The target is a Methylophaga protein containing a co-chaperone DjlA N-terminal domain, and the sequence used may cover just one domain. The binder is a nanobody.

Target sequence: MLDKLKQLLQRELLDDHDTGDAAHLSVKLAAAALMIEVIAADYHFKDEERDMLLSILQKRFSLDKDAAESLLAEAEQAHKSATDYFAFTSEINHRYSQKKKVELIHILWQLANADQEIHQIEQHVIRRISNLLHVEHSDYIAAKLAATGHN

Starting nanobody: QVQLVESVGGLVQPGDSLRLSCAASGPLSNVVGMAWFRQVPGKEREFVSHIWRSGKTKYADSVEGRFTISRDSAKRTVYLQMNTLAPEDTAAYYCAAALEYSSKYREPGEYASWGQGTLVTVSS

Folding the sequences together gives this model.
Amino acid sequence: MLDKLKQLLQRELLDDHDTGDAAHLSVKLAAAALMIEVIAADYHFKDEERDMLLSILQKRFSLDKDAAESLLAEAEQAHKSATDYFAFTSEINHRYSQKKKVELIHILWQLANADQEIHQIEQHVIRRISNLLHVEHSDYIAAKLAATGHN
Amino acid sequence: QVQLVESVGGLVQPGDSLRLSCAASGPLSNVVGMAWFRQVPGKEREFVSHIWRSGKTKYADSVEGRFTISRDSAKRTVYLQMNTLAPEDTAAYYCAAALEYSSKYREPGEYASWGQGTLVTVSS
């Protein structure tokens, strides 16, 4: 990894990794960054998708609008700074139960189906995230079918 | 561990201004927000102000318009500018740091690290 990218990630997201205390990302930040990864998979992150994500963050994390807006802003920054999403999936694996991981996969499919059309690249991103989170295949399939309404 | 050290407070007259600072050290990459609380002896710690990493701020109704929370990321410092001070503002002021986003940011229990506190006295 380039030294400049390492400096950016350490300074903005993972500062002081080697302080002797375990440094962790906010798990809500990691989850929100993964949600952005799905929405932005086709290189466009529209205002409608931002508003929907803001509503999901408020409802699913029980956040008021100001806390959710602050979380979304930091998740967008983290997503822009990262070249992959391993740091985000690693934090989720550390902090989420299997039930919460499955709930996250459901949210990712809902986001991908927001305009009633799930693109192939979004499906590939969700599958990769699901594999990295060790979500059982049956739960992944059930969430996909629920979002698409098709077998 | 995140460590927080408040500046020295003071004794001021009603209507005066005072600025508190909170120097932060340790693993700060996990800090999602910082806050000021205050405590009058015999009462619970009371929310004063909060600032998220994004820069968005919130205030208790009793101080909104008079107090301003801000930060200088390069200096690892959060400030509380207190204007138009009144005897009711007399309290020990505490700086606090949060490690996770929460709607309960007005509650002391949501904060992982605390300063030792600094006394602000507004004469009556």
């Amino acid at each position: 990894m380039l030294d400049k990218l390492k400096q950016l990630l350490q300074r903005e997201l993972l500062d002081d990794h080697d302080t002797g205390d375990a440094a962790h990302l906010s798990v809500k930040l990691a989850a929100a960054a993964l949600m952005i990864e799905v929405i932005a998979a086709d290189y466009h992150f529209k205002d409608e998708e931002r508003d929907m994500l803001l509503s999901i963050l408020q409802k699913r994390f029980s956040l008021d609008k100001d806390a959710a807006e602050s979380l979304l802003a930091e998740a967008e920054q983290a997503h822009k700074s990262a070249t992959d999403y391993f740091a985000f999936t690693s934090e989720i694996n550390h902090r989420y139960s299997q039930k919460k991981k499955v709930e996250l996969i459901h949210i990712l499919w809902q986001l991908a189906n927001a305009d009633q059309e799930i693109h192939q690249i979004e499906q590939h991103v969700i599958r990769r995230i699901s594999n990295l989170l060790h979500v059982e295949h049956s739960d992944y399939i059930a969430a996909k079918l629920a979002a698409t309404g098709h077998n | 561990q995140v460590q927080l050290v408040e500046s020295v407070g003071g004794l001021v007259q009603p209507g005066d201004s005072l600025r508190l600072s909170c120097a932060a050290s340790g693993p700060l990459s996990n800090v999602v927000g910082m806050a000021w609380f205050r405590q009058v002896p015999g009462k619970e710690r009371e929310f004063v102000s909060h600032i998220w990493r994004s820069g968005k701020t919130k205030y208790a109704d009793s101080v909104e318009g008079r107090f301003t929370i801000s930060r200088d990321s390069a200096k690892r410092t959060v400030y509380l500018q207190m204007n138009t001070l009144a005897p009711e503002d007399t309290a020990a002021y505490y700086c606090a740091a949060a490690l996770e986003y929460s709607s309960k940011y007005r509650e002391p229990g949501e904060y992982a690290s605390w300063g030792q506190g600094t006394l602000v006295t507004v004469s009556s």

The site spans the target's His17–Leu29 and Ser62–Glu74 stretches, each part loop and part helix. Numbering is sequential along each chain, not by an antibody scheme. All structures and binding outcomes here are predictions, with no experimental measurements behind them. Each candidate changes the parent, meaning the best design so far.

## The middle of CDR3

How does p.Glu100Phe with p.Tyr101Arg rank against the parent in predicted binding? Far below it.

The parent's Glu100 hydrogen-bonds to target Ser26 and the Val27 backbone, while Tyr101 rests against target Ser26, Leu63, Ser70 and Leu71. The candidate has no reliable placement on the target. Phenylalanine cannot replace those hydrogen bonds, and arginine brings charge among leucines, so either could be responsible.

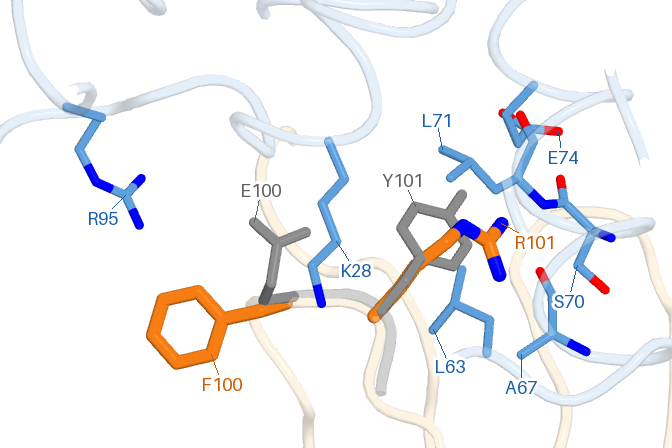
Changes p.Glu100Phe and p.Tyr101Arg are overlaid on the parent's pose near target Lys28, Leu63 and Leu71, with old side chains gray, new ones orange and target residues blue. Only one of the repeated predictions is pictured each time, with dashes for its possible hydrogen bonds; the text follows the consensus of the predictions, so the two can differ.

## Moving a lysine

Is predicted binding impaired by p.Leu28Lys with p.Lys56Ile? Not at all; it is enhanced, and this becomes the parent.

In CDR1, Leu28 has no lasting contact, whereas Lys28 meets target Asp21 and hydrogen-bonds to it through the backbone. In CDR2, Ile56 gives up lysine's salt bridges to target Asp66 and Glu69 but lies against both, and against Ser70. Those bridges appear dispensable, though neither change can claim the gain alone.

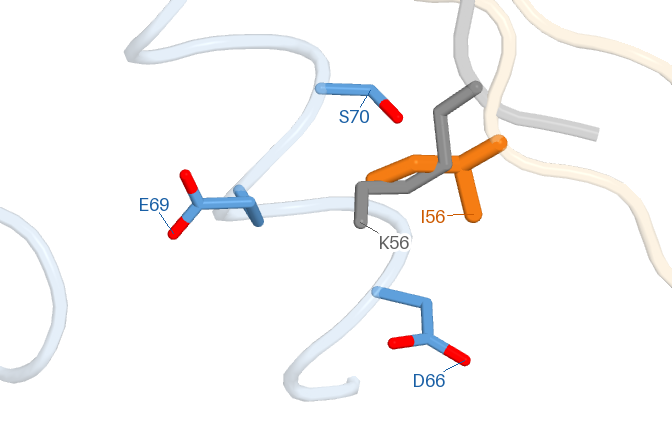
Change p.Lys56Ile is shown beside target Asp66, Glu69 and Ser70.

## A ring at position 99

Is p.Leu99Phe expected to weaken or strengthen the binder's grip? To strengthen it, so the change is kept.

Leu99 in CDR3 only grazes target Ser26. Phe99 lies against target Gly20, Asp21 and Ala22, probably because a broad ring can cover the backbone that small residues leave exposed. The binder's Asn30 also gains a hydrogen bond to the Ala22 backbone, and Glu100 reaches target Thr19.

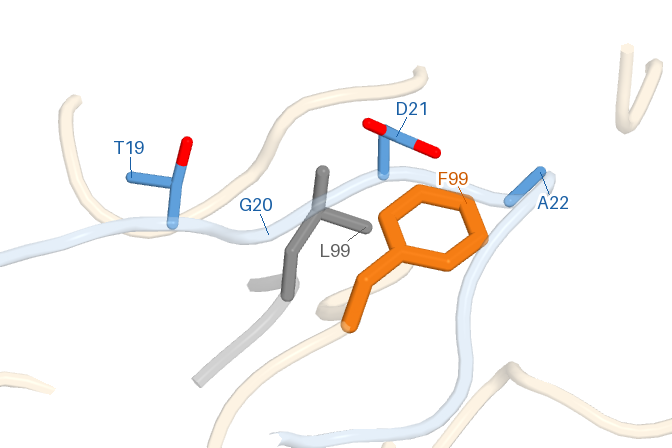
Change p.Leu99Phe is shown against target Thr19 through Ala22.

## Polar residues in CDR1 and CDR3

Is it true that with p.Asn30Ser, p.Ser103Thr and p.Tyr105His, the modelled binder falls short of the parent? True, it binds less well in the prediction.

The shorter Ser30 keeps the hydrogen bond to target Ala22 but loses touch with His24. Thr103 leans on target Leu63 and Asp64 without serine's bond to the Asp64 backbone, and His105, like the tyrosine, only brushes Asp64. The losses may outweigh a new hydrogen bond from binder Lys104 to target His17.

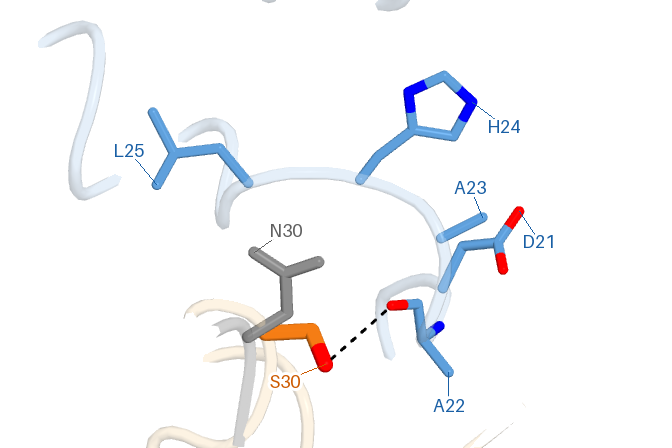
Change p.Asn30Ser is shown near target Ala22 and His24.

## Positions 54 and 100

Where does p.Ser54Lys with p.Glu100Ser stand in computed binding? Far below the parent.

The parent's Ser54, in CDR2, hydrogen-bonds to target Ser70, while Glu100 bonds to Ser26 and the backbone of Val27 and Lys28. No dependable arrangement emerges for the candidate. Lysine may crowd the first contact, and serine may be too short for the others.

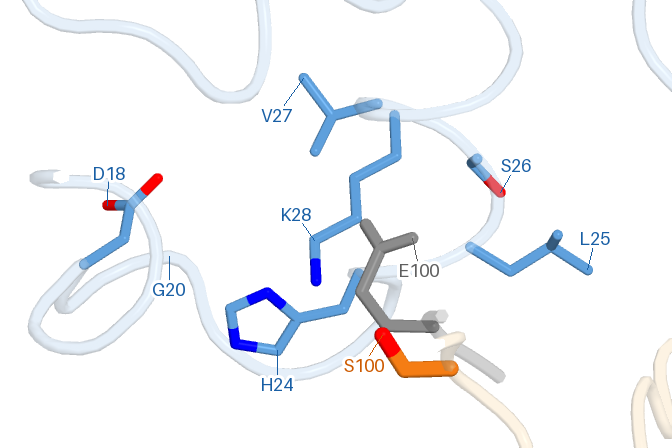
Change p.Glu100Ser is shown near target Ser26, Val27 and Lys28.

## Changes across the three loops

Do p.Val32Ile, p.Ser54Pro and p.Phe99Gly impair predicted binding? Yes, severely.

The candidate's position on the target is uncertain. Proline removes the hydroxyl facing target Ser70, and glycine removes the ring covering Gly20 through Ala22, both plausible costs. Val32 in CDR1 scarcely meets target Ser26, so the contacts say little about isoleucine there.

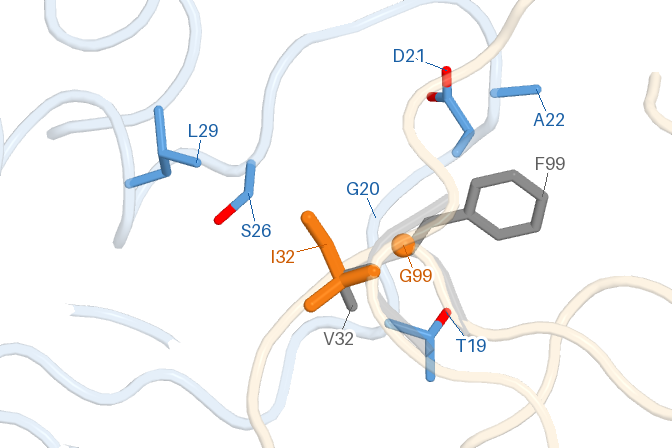
Changes p.Phe99Gly and p.Val32Ile are overlaid on the parent's pose near target Gly20, Asp21, Ala22 and Ser26.

## The arginine in CDR2

Does p.Arg53Asn loosen or tighten the modelled grip? Neither; it is essentially unchanged, and the parent stays.

Arg53 forms a salt bridge with target Glu74. Neutral Asn53 still touches Glu74 but cannot pair charges with it. This isolated change suggests that the bridge adds little, perhaps because water competes for both partners.

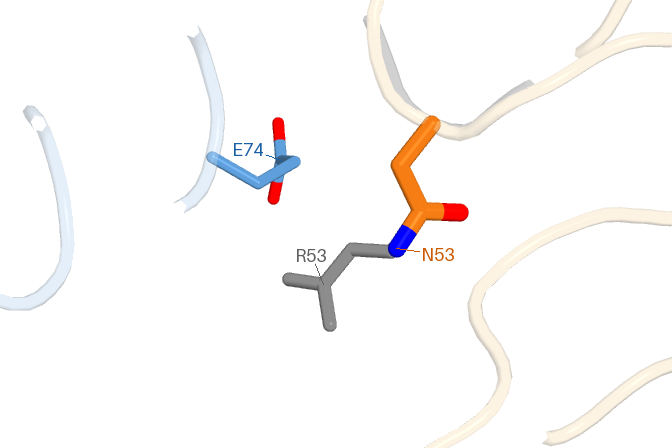
Change p.Arg53Asn is shown beside target Glu74.

## Aromatic side chains in CDR3

Would it be true to say that p.Phe99Tyr, p.Ser102Phe and p.Lys104His leave predicted binding below the parent's? No, it is better now, and all three are carried forward.

Tyr99 covers the same target residues as phenylalanine. Phe102, like serine, only skims target Leu63 and Ala67, and His104 gives up a faint contact with target His17. These contacts do not explain the gain. It may arise elsewhere: binder Asn30 adds a backbone-to-backbone hydrogen bond with target Ala22, and Lys58 a salt bridge with Asp64, although Ser103 loses its bond to the Asp64 backbone.

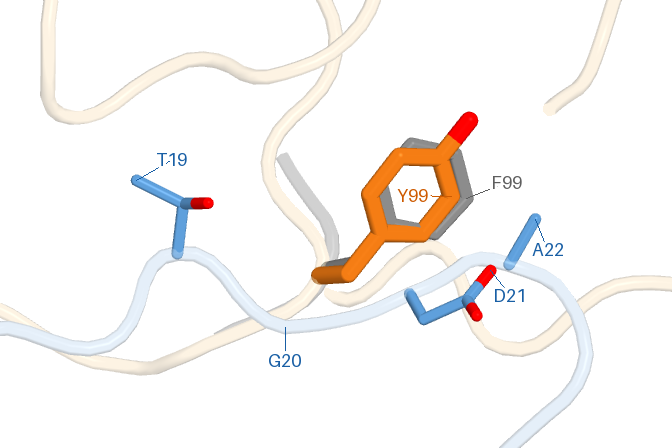
Change p.Phe99Tyr is shown against target Thr19 through Ala22.

## Positions 52, 53 and 100

How should p.Trp52Tyr with p.Arg53Gln and p.Glu100Arg be ranked for expected binding? Far below the parent.

No trustworthy complex is predicted. Tyrosine shrinks the CDR2 ring that rests on target Ala67 and Ser70. Arg100 replaces a hydrogen-bond acceptor with a donor and puts positive charge near target Lys28. Since asparagine is tolerated at 53, glutamine seems the least likely cause.

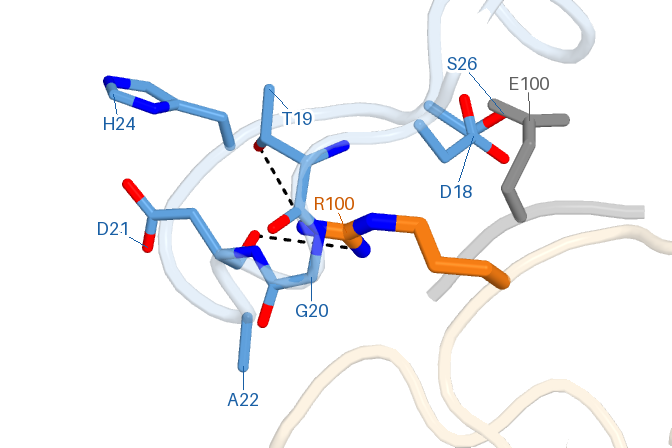
Change p.Glu100Arg is shown near target Asp18, Thr19 and Ser26.

## Hydrophobic substitutions

Is computed binding harmed by p.Ser29Phe, p.Ile56Val and p.Tyr101Leu? Yes, greatly.

The candidate finds no convincing fit. Phenylalanine adds bulk where CDR1's Ser29 meets target Ala22, and valine trims the contact surface facing Asp66 and Glu69. Leu101 suits target Leu63 and Leu71 chemically, but may not fill the space that tyrosine does. The three effects cannot be separated.

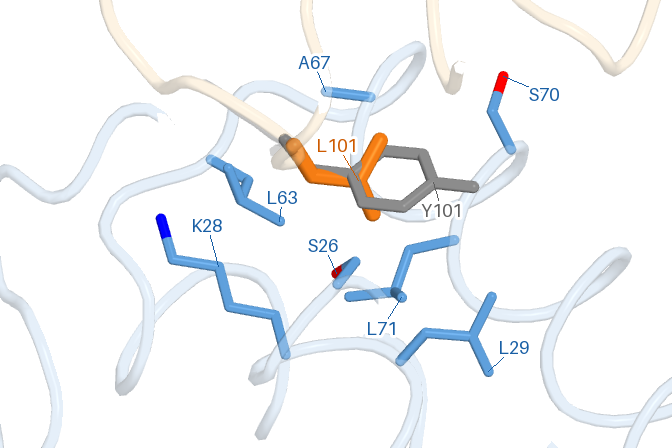
Change p.Tyr101Leu is overlaid on the parent's pose among target Ser26, Leu63, Ser70 and Leu71.

## A methyl group at position 109

Will p.Gly109Ala weaken or strengthen the predicted hold? Neither to any real extent, so the parent is retained.

Glycine and alanine at this CDR3 position both make only glancing contact with target Thr19, so the methyl probably has little to engage. Binder Asn30 loses its backbone-to-backbone bond with target Ala22 at no evident cost, which cautions against crediting that bond for the earlier gain.

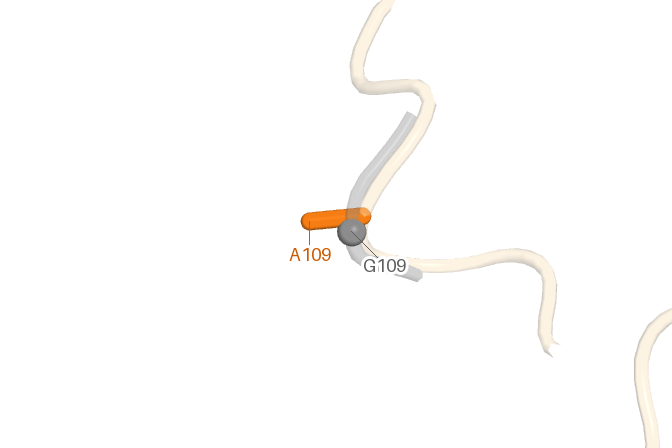
Change p.Gly109Ala is shown with no target residue close enough to draw.

## The CDR2 face

Is it true that p.Trp52Leu with p.Ile56Asn no longer matches the parent in predicted binding? True, and by a wide margin.

In the parent, Trp52 and Ile56 together cover target Asp66, Ala67, Glu69 and Ser70 along a helix. The candidate cannot be placed with confidence. A smaller side chain at 52 and a polar one at 56 plausibly erode that shared nonpolar surface.

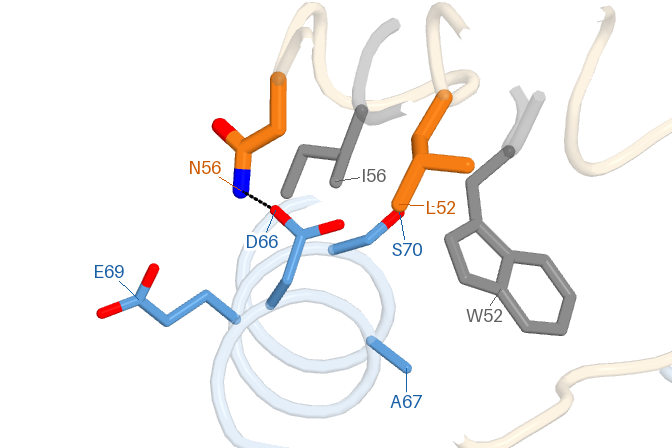
Changes p.Trp52Leu and p.Ile56Asn are shown beside target Asp66, Ala67, Glu69 and Ser70.

## Positions 56, 100 and 103

Where do p.Ile56Phe, p.Glu100Val and p.Ser103Lys put the binder in the predicted ranking? Far below the parent.

How this candidate sits is unresolved. Val100 lacks the carboxylate that bonds to target Ser26 and Val27. Lysine may be too long where Ser103 bonds to the target's Ser62 backbone, and Phe56 may fit poorly against Asp66 and Glu69.

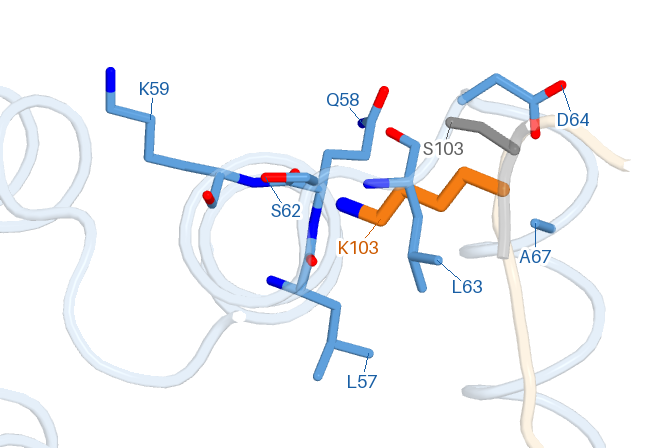
Change p.Ser103Lys is overlaid on the parent's pose near target Ser62, Leu63 and Asp64.

## Two hydroxyl positions

Does modelled binding suffer with p.Ser54His and p.Tyr105Lys? Yes, it is heavily impaired.

His54 touches target Ser70 and Ala73 but loses serine's hydrogen bond. Tyr105 in this parent hydrogen-bonds to target Asp64, whereas Lys105 makes no stable contact despite its complementary charge. The binder shifts, perhaps to accommodate the histidine, and Arg106 replaces Lys58 as the salt-bridge partner of target Asp64.

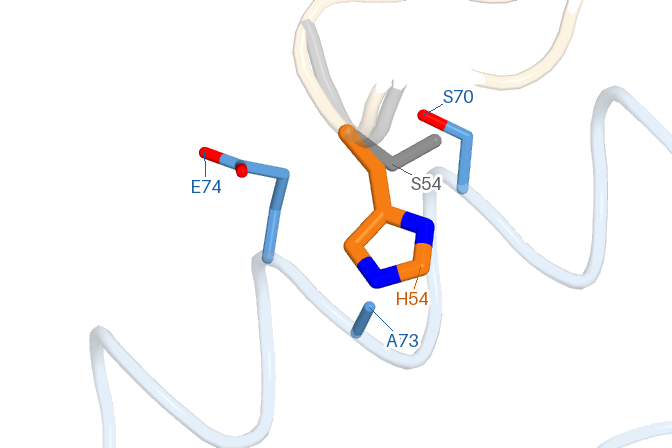
Change p.Ser54His is shown near target Ser70, Ala73 and Glu74, with the parent overlaid on the new pose.

## Facing the acidic patch

Is p.Ile56Arg with p.Lys58His predicted to weaken or strengthen the grip? To weaken it greatly.

Arg56 forms salt bridges with target Asp66 and Glu69. However, the shorter, mostly neutral His58 in CDR2 hardly reaches Asp66 and loses lysine's bridges to it and Asp64. Binder Tyr105 also lets go of Asp64. Positive charge may therefore be more useful at 58 than at 56.

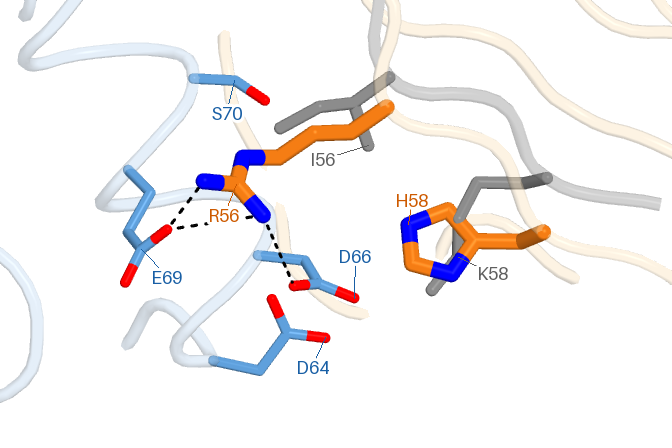
Changes p.Ile56Arg and p.Lys58His are shown facing target Asp64, Asp66 and Glu69.

## What the predictions favor

The best design carries p.Leu28Lys, p.Lys56Ile, p.Leu99Tyr, p.Ser102Phe and p.Lys104His. It has a confidently modelled interface and is predicted to bind far better than the starting nanobody.

Final sequence: QVQLVESVGGLVQPGDSLRLSCAASGPKSNVVGMAWFRQVPGKEREFVSHIWRSGITKYADSVEGRFTISRDSAKRTVYLQMNTLAPEDTAAYYCAAAYEYFSHYREPGEYASWGQGTLVTVSS

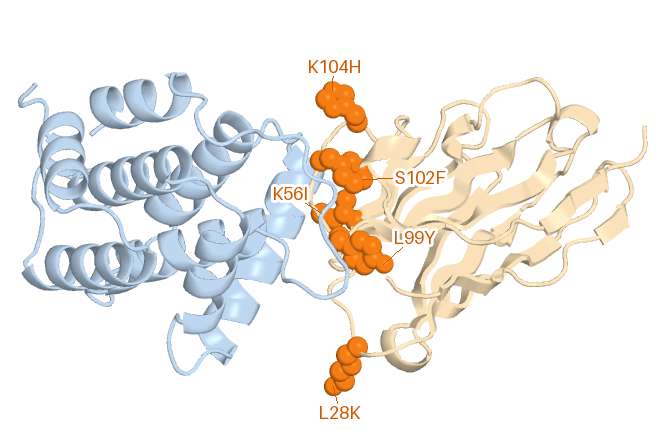
The final complex shows the target in pale blue, the binder in pale orange and the side chains that differ from the start as orange spheres.

The predictions favor an aromatic ring at binder position 99 over target Gly20 through Ala22, the only gain traced to a single change. Nearby, they favor Asn30 bonding to the target's loop backbone, Glu100 bonding to target Ser26 and Val27, and Tyr101 against target Leu63 and Leu71.

Along the target's helix, they favor a large ring at binder position 52, a small hydroxyl at 54 and isoleucine at 56. Around target Ser62 through Asp66, the binder's Lys58 supplies positive charge, while Ser103 and Tyr105 supply hydrogen bonds. Binder positions 53 and 109 tolerate asparagine and alanine, respectively.

The predictions discourage replacing the binder's Trp52, Ser54, Glu100 or Tyr101, since every candidate that does so fares far worse, though always alongside other changes. They also discourage adding positive charge merely because the site is acidic: reach and fit appear to matter at least as much.